The target was a DUF3757 domain-containing protein from Stenotrophomonas, possibly a single domain of it: MKYVHGLLLLCLSTGVAGTAAAQEEHCPSPGSIRALPHGLYLVDDPGSPRWLGIAQGGVGGAVTGFASGIVRPHADDETIGFLHGCSYHLQRGEILLKHEDGNDLVALKNLPAWERKKGLFGIVYHECTGPAQVCRFSR

The starting binder was a nanobody (VHH) of 116 residues: EVQLVESGGGLVQAGGSLRLFCAASGFTISNYAVAWLRQAPGKRREWVALISTSGSGKYADSVKDRFTISRDNAKNTVSLQMNSLKPEDTAIYFCARVRHFDYDLWGQGTQVTVSS

Predicted complex (target, then binder):
Amino acid sequence: MKYVHGLLLLCLSTGVAGTAAAQEEHCPSPGSIRALPHGLYLVDDPGSPRWLGIAQGGVGGAVTGFASGIVRPHADDETIGFLHGCSYHLQRGEILLKHEDGNDLVALKNLPAWERKKGLFGIVYHECTGPAQVCRFSR
Amino acid sequence: EVQLVESGGGLVQAGGSLRLFCAASGFTISNYAVAWLRQAPGKRREWVALISTSGSGKYADSVKDRFTISRDNAKNTVSLQMNSLKPEDTAIYFCARVRHFDYDLWGQGTQVTVSS
């Protein structure tokens, strides 16, 4: 029983990564989230959008990991949609972080990381469950 | 440790009423929409009612005007008032947490039996 060792030959794919660098974002890493009093969770890094979440009841505890990024498609082009937010596991429960205004229209980036799903009542959405850094999108 | 627990099920005569409760522990129910679903013997689980985070209720046509879903965020519960019960309402009733756009947490269910 053998694994293919990849060798080889790597295609140095010149991917499109560089083209979106100025506008491309990703879900915040779990380590960048500060848990504040009264159930507030904040990402306030320089040069990045501010992210906010509120756990009602104030009892969520520390952030323990990334759960998923969520985008709802807008109209006909399903790679463009509204950023619902990025969710994270807490010691007690879960929190959804949103951009400060909460209504950003974004284009999905790193498309293979996003899975199209149908939810309740036929609502279509895209979910990215990989590490936060691969859940990418641009404004 | 994150749980939903249903209660209030039982045996009731047709035309009677029953109130079910869904208690959340380990998380704050006010942050989530919550649904009631039911499963009769030999049938698929069907949606009954949903209450939004703002308290707006939606209902399946088969229970509209007979059932009322409500939430009590201070007690961390959701309830389902069931009036004018019929034998076809006999089922195991489940509450479920809606996370984003799917059910991600289910209670164990509570039996409701409506005798004719």

Residues are numbered sequentially along each chain, not by an antibody scheme. The site lay mostly on the target's strands, which carried Ile70, Arg72, His84, Ser87, Glu94, Leu120, Ile123 and Tyr125, while loops supplied Gln56 and Phe121. The binder's CDR3 loop made most of the starting contacts, with its CDR1 reaching target Gln56 and its framework residue Trp47 resting against target Phe121.

All the complexes described here were modelled, and the binding outcomes were predicted from them rather than measured. Each variant was built from, and compared with, the best design so far, called the reference.

## Variant 1: S30R

Ser30, in the binder's CDR1, only grazed target Gln56. With the edit S30R, the variant was about as good a predicted binder as the starting design, which remained the reference.

The longer arginine lay against target Gln56 and Gly57. Holding a flexible side chain against this loop may have cost about as much as the added contact returned.

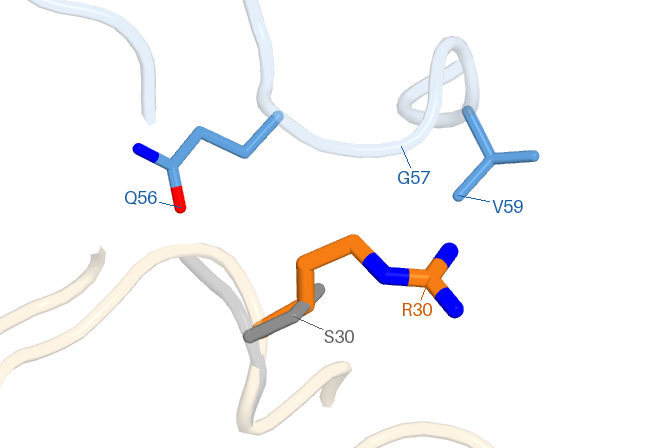
The S30R edit near target Gln56, Gly57 and Val59, with the old binder laid onto the new pose, the old side chain in gray, the new one in orange and target residues in blue. Only one of the repeated predictions is pictured each time, with dashes for its possible hydrogen bonds; the text goes by what most predictions agree on, which may be fewer bonds.

## Variant 2: V98G and D102I

Two CDR3 edits came together. V98G removed a side chain that rested on target Leu120, and D102I replaced an aspartate that hydrogen-bonded to target Tyr125. The result was a poorer predicted binder, and neither edit was kept.

The variant could not be placed on the target with confidence. Glycine may have loosened the loop, or the branched isoleucine may have fitted badly, but the two effects could not be separated.

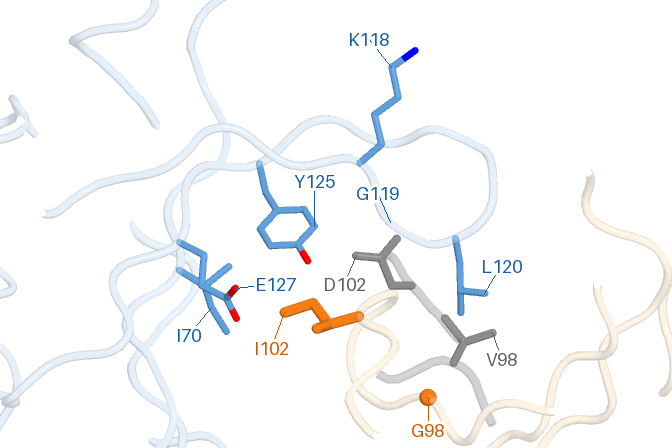
The D102I and V98G edits, with target Ile70, Leu120 and Tyr125.

## Variant 3: F27N and H100F

F27N changed a CDR1 residue with no consistent target contact, while H100F changed a CDR3 histidine that lay against target Ile70. The variant was neither a better nor a poorer predicted binder, so the reference stood.

Asn27 reached target Arg92, and Phe100 touched target Ile70 and Ser87. Other contacts appeared, including a hydrogen bond from binder Tyr32 to target Glu94. However, binder Arg99 lost its hydrogen bond to target Ser87, and binder Phe101 left target Ile70. The gains and losses seem to have balanced.

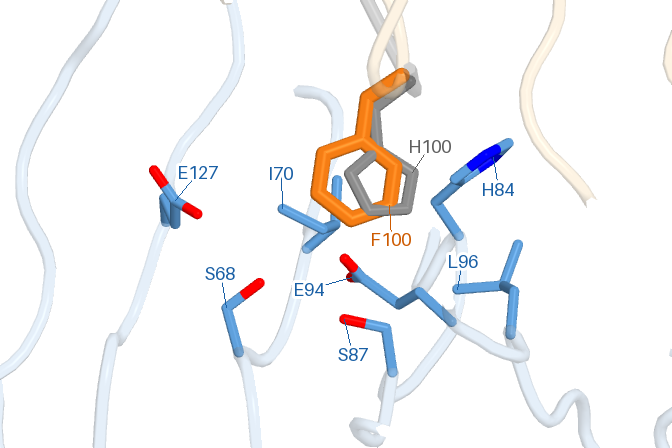
The H100F edit among target Ile70, His84, Ser87 and Leu96.

## Variant 4: Y32L

Tyr32 of CDR1 made only glancing contact with target Glu94. Y32L, which exchanged its ring for a smaller aliphatic side chain, gave a poorer predicted binder and was dropped.

No reliable pose emerged, and so faint an original contact did not explain the loss. Leucine may have been less suited to the polar surroundings or to the shape of CDR1.

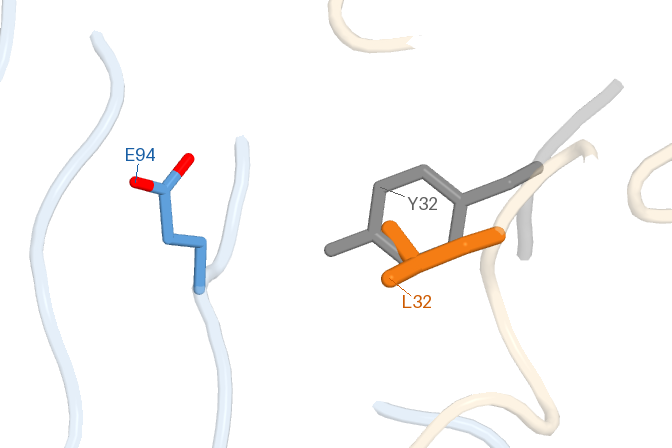
The Y32L edit beside target Glu94.

## Variant 5: Y32R and D102M

Y32R put a positive charge in place of the same tyrosine near target Glu94, and D102M replaced the CDR3 aspartate bonded to target Tyr125. This variant was a better predicted binder and became the reference.

Met102 packed against target Ile70 and Tyr125, whereas Arg32 found no steady partner. The pose shifted: binder Leu50 met target Leu120 and binder Tyr103 met target Gly119, while binder Val98 and His100 drew back from their partners. Framework Arg44 also came near the like-charged target Lys118. A flexible, nonpolar methionine plausibly suited the Ile70 and Tyr125 surface better than a carboxylate did, although neither edit was tested alone.

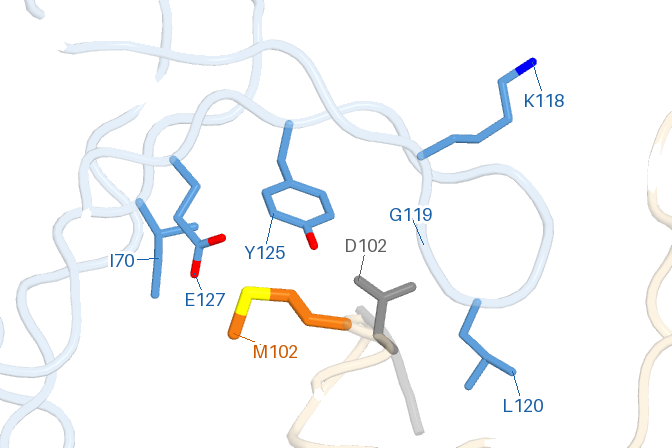
The D102M edit, with target Ile70, Tyr125 and Glu127.

## Variant 6: R99K and Y103H

In CDR3, Arg99 formed a salt bridge with target Glu94 and a hydrogen bond with target Ser87, and Tyr103 covered target Gly119 and Leu120. Combining R99K with Y103H produced a far poorer predicted binder, and both edits were discarded.

Modelling yielded no trustworthy pose. Lysine kept the charge but lacked arginine's broad, flat end, and histidine offered a smaller, more polar ring than tyrosine. Either could have disturbed the packing, conservative as both looked.

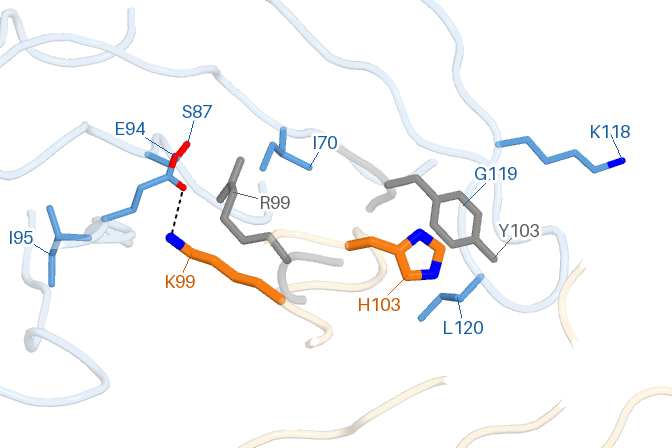
The R99K and Y103H edits, with target Ser87, Glu94, Gly119 and Leu120.

## Variant 7: R99F and H100S

R99F replaced the arginine paired with target Glu94 by an uncharged ring. H100S shortened its neighbor, which by now only brushed target His84, Leu96 and Leu120. Together they made a better predicted binder, and both were carried forward.

Phe99 lay along target Glu94, Ile95 and Leu96, and Ser100 hydrogen-bonded to target His84. Meanwhile, binder Arg32 and Arg97 each formed a salt bridge with Glu94. The pair of edits probably helped by adding nonpolar packing along the strand while other residues took over the pairing of its charge.

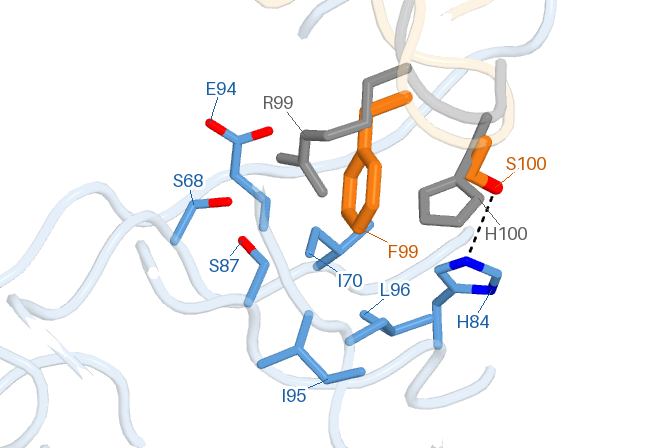
The R99F and H100S edits, with target His84, Glu94, Ile95 and Leu96.

## Variant 8: F101S

Phe101 of CDR3 sat among target Ile70, Arg72, His84, Ile123 and Tyr125, and its backbone hydrogen-bonded to that of target Leu120. F101S made the design a far poorer predicted binder, and the reference was unchanged.

The complex no longer had a dependable pose. Serine could in principle make the same backbone bond, so the likely cause was the loss of the ring, which had filled a largely nonpolar pocket and may have anchored the loop.

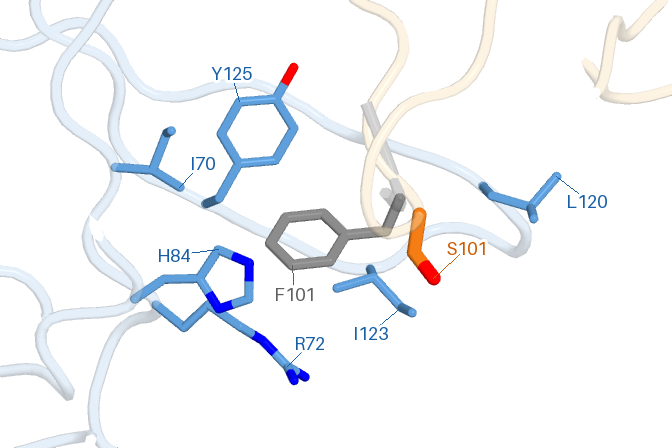
The F101S edit among target Ile70, Arg72, His84, Ile123 and Tyr125.

## Variant 9: F99L

F99L kept binder position 99 nonpolar but removed the ring that lay along target Glu94, Ile95 and Leu96. The variant was a poorer predicted binder, so phenylalanine stayed.

Leu99 only skimmed target Ser87 and Glu94, and a new contact between binder Lys58 and target Phe121 did not make up the difference. Nonpolar character alone was apparently not enough, perhaps because leucine lacked the reach and flat face of the ring.

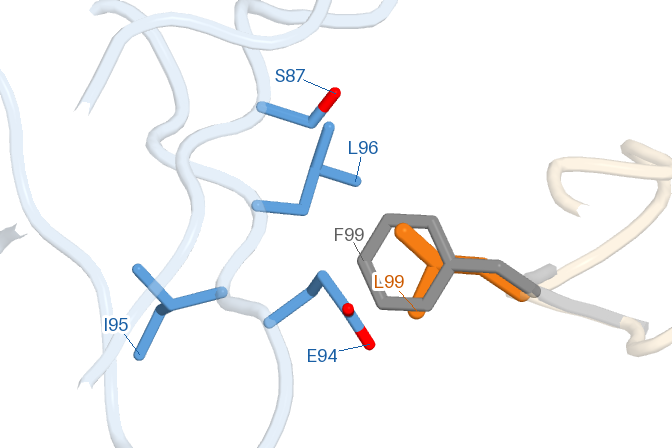
The F99L edit, with target Ser87, Glu94, Ile95 and Leu96.

## Variant 10: R32W

Arg32 of CDR1 formed a salt bridge with target Glu94, and R32W substituted a large, neutral aromatic side chain. A far better predicted binder resulted, and it became the reference.

Trp32 packed against target Gln56, Gly57 and Glu94. Around it, binder Asn31 settled against target Gly57 and hydrogen-bonded to its backbone, and binder Phe99 gained contact with target Gln56. The broad indole seems to have spanned the space between the target's loop and strand. Giving up the charge may have cost little because binder Arg97 still paired with Glu94.

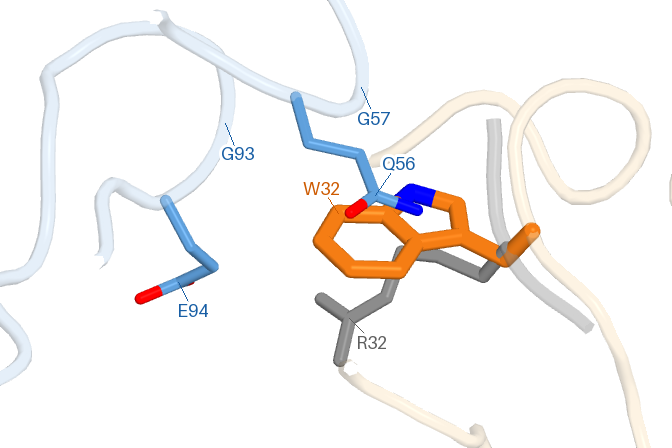
The R32W edit, with target Gln56, Gly57, Gly93 and Glu94.

## Variant 11: L50F

Leu50, in CDR2, rested on target Leu120. Enlarging it through L50F left predicted binding about the same, and the edit was not retained.

Phe50 touched both Leu120 and Phe121 of the target, and binder Val98 regained its packing with Leu120. These added contacts brought no clear benefit, which suggested that leucine already covered the patch adequately.

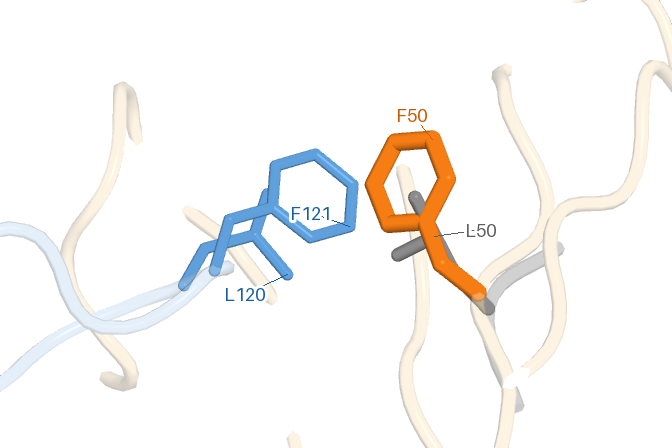
The L50F edit beside target Leu120 and Phe121.

## Variant 12: R97H and F101S

Within CDR3, R97H replaced the arginine that formed a salt bridge with target Glu94, and F101S removed the ring from the pocket around target Ile70, Ile123 and Tyr125. The variant was a far poorer predicted binder and was set aside.

Its position on the target was uncertain. Since F101S alone had caused a large predicted loss in an earlier reference, it could account for this one, and little could be concluded about R97H.

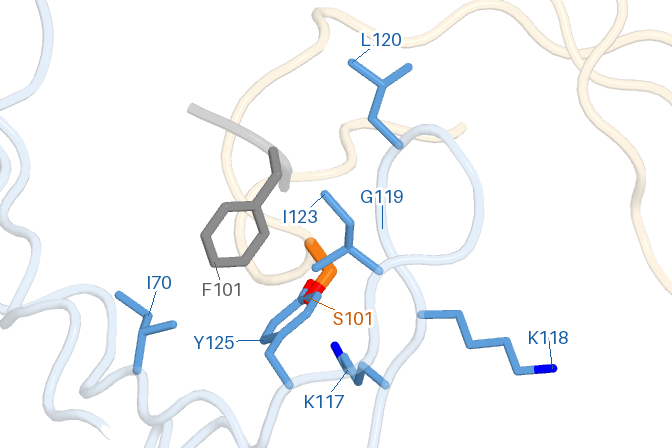
The F101S edit, with the variant laid onto the earlier design's pose, near target Ile70, Leu120, Ile123 and Tyr125.

## Variant 13: K58T and F99H

K58T shortened a CDR2 lysine that now lay against target Phe121. F99H changed the CDR3 ring that contacted target Gln56, Glu94, Ile95 and Leu96. These edits gave a far poorer predicted binder, and neither was adopted.

Thr58 made no lasting contact, and His99 only brushed the residues that phenylalanine had covered. Binder Asp104 was no longer close to the like-charged Glu94, but any relief was insufficient. As with leucine, weaker packing at position 99 was a plausible cause, though the lost Lys58 contact may have contributed.

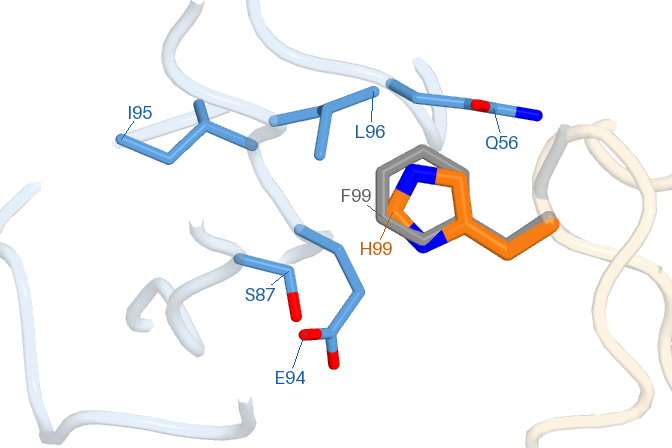
The F99H edit, with target Gln56, Glu94, Ile95 and Leu96.

## Variant 14: S100R and Y103N

Ser100 of CDR3 hydrogen-bonded to target His84, and Tyr103 lay over target Gly119 and Leu120. With S100R and Y103N, the design was a far poorer predicted binder, so the reference held.

No convincing pose was found. Arginine may have been too bulky beside His84, and asparagine may have been too small and polar to cover Leu120. The paired edits left open which mattered more.

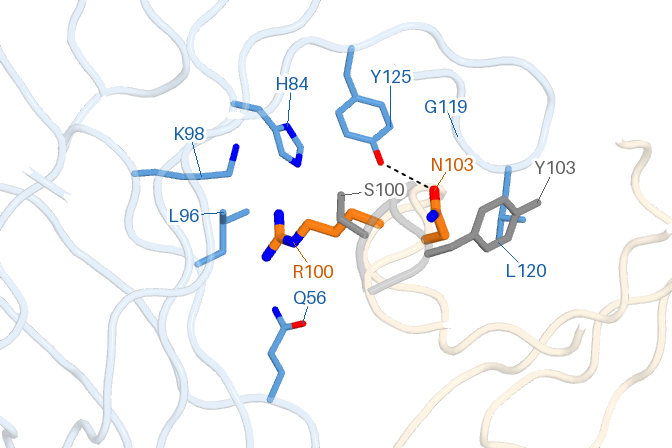
The S100R and Y103N edits, with target His84, Leu96, Gly119 and Leu120.

## Variant 15: V98N

Val98 of CDR3 had only marginal contact with target Leu120. V98N, which introduced a polar side chain of similar size, yielded a far poorer predicted binder and was not kept.

Asn98 touched Leu120 just as lightly, but binder Asn31 lost its hydrogen bond to the backbone of target Gly57. The contacts at position 98 did not explain so large an effect. Valine may have supported the arrangement of the binder's own loops.

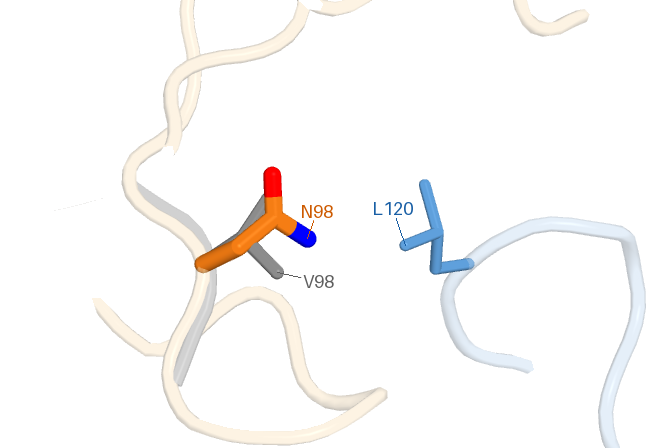
The V98N edit beside target Leu120.

## The resulting design

The best design overall was variant 10: EVQLVESGGGLVQAGGSLRLFCAASGFTISNWAVAWLRQAPGKRREWVALISTSGSGKYADSVKDRFTISRDNAKNTVSLQMNSLKPEDTAIYFCARVFSFMYDLWGQGTQVTVSS

It differed from the start by Y32W, R99F, H100S and D102M. It was a far better predicted binder than the starting nanobody, and its interface was modelled with confidence.

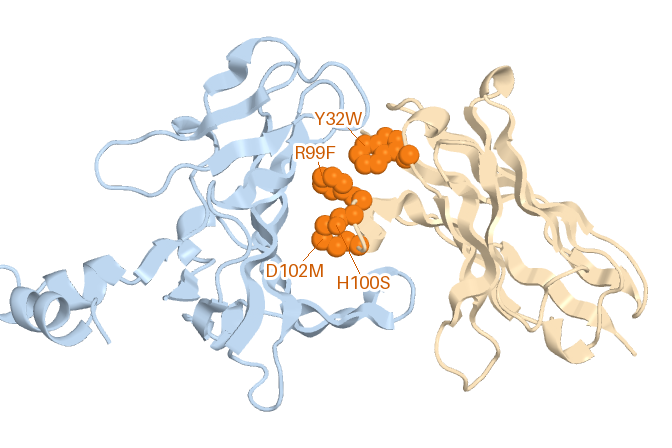
The whole final complex, with the target in pale blue, the binder in pale orange and the side chains that differ from the start as orange spheres.

## What the predictions favored

The predictions favored an interface carried by aromatic side chains on the binder. Phe101 filled the pocket formed by target Ile70, Arg72, His84, Ile123 and Tyr125. Phe99 covered the target strand from Glu94 to Leu96, and Trp32 reached from that strand to target Gln56 and Gly57. A single-edit comparison supported each of these choices.

The evidence for the surrounding binder positions came from paired edits and was less direct. The favored arrangement had a small hydrogen-bonding residue at 100 facing target His84, a flexible nonpolar one at 102 against target Ile70 and Tyr125, and tyrosine at 103 over target Gly119 and Leu120. Arg97 provided a positive partner for target Glu94.

The edits to avoid, by these predictions, were those that put a smaller side chain in place of the rings at 32, 99 or 101, or asparagine in place of Val98, despite its slight contact with the target. Extra bulk at 30 or 50 added contacts without a predicted gain. The modelled site favored well-fitted rings on CDR1 and CDR3 over a simple increase in contact.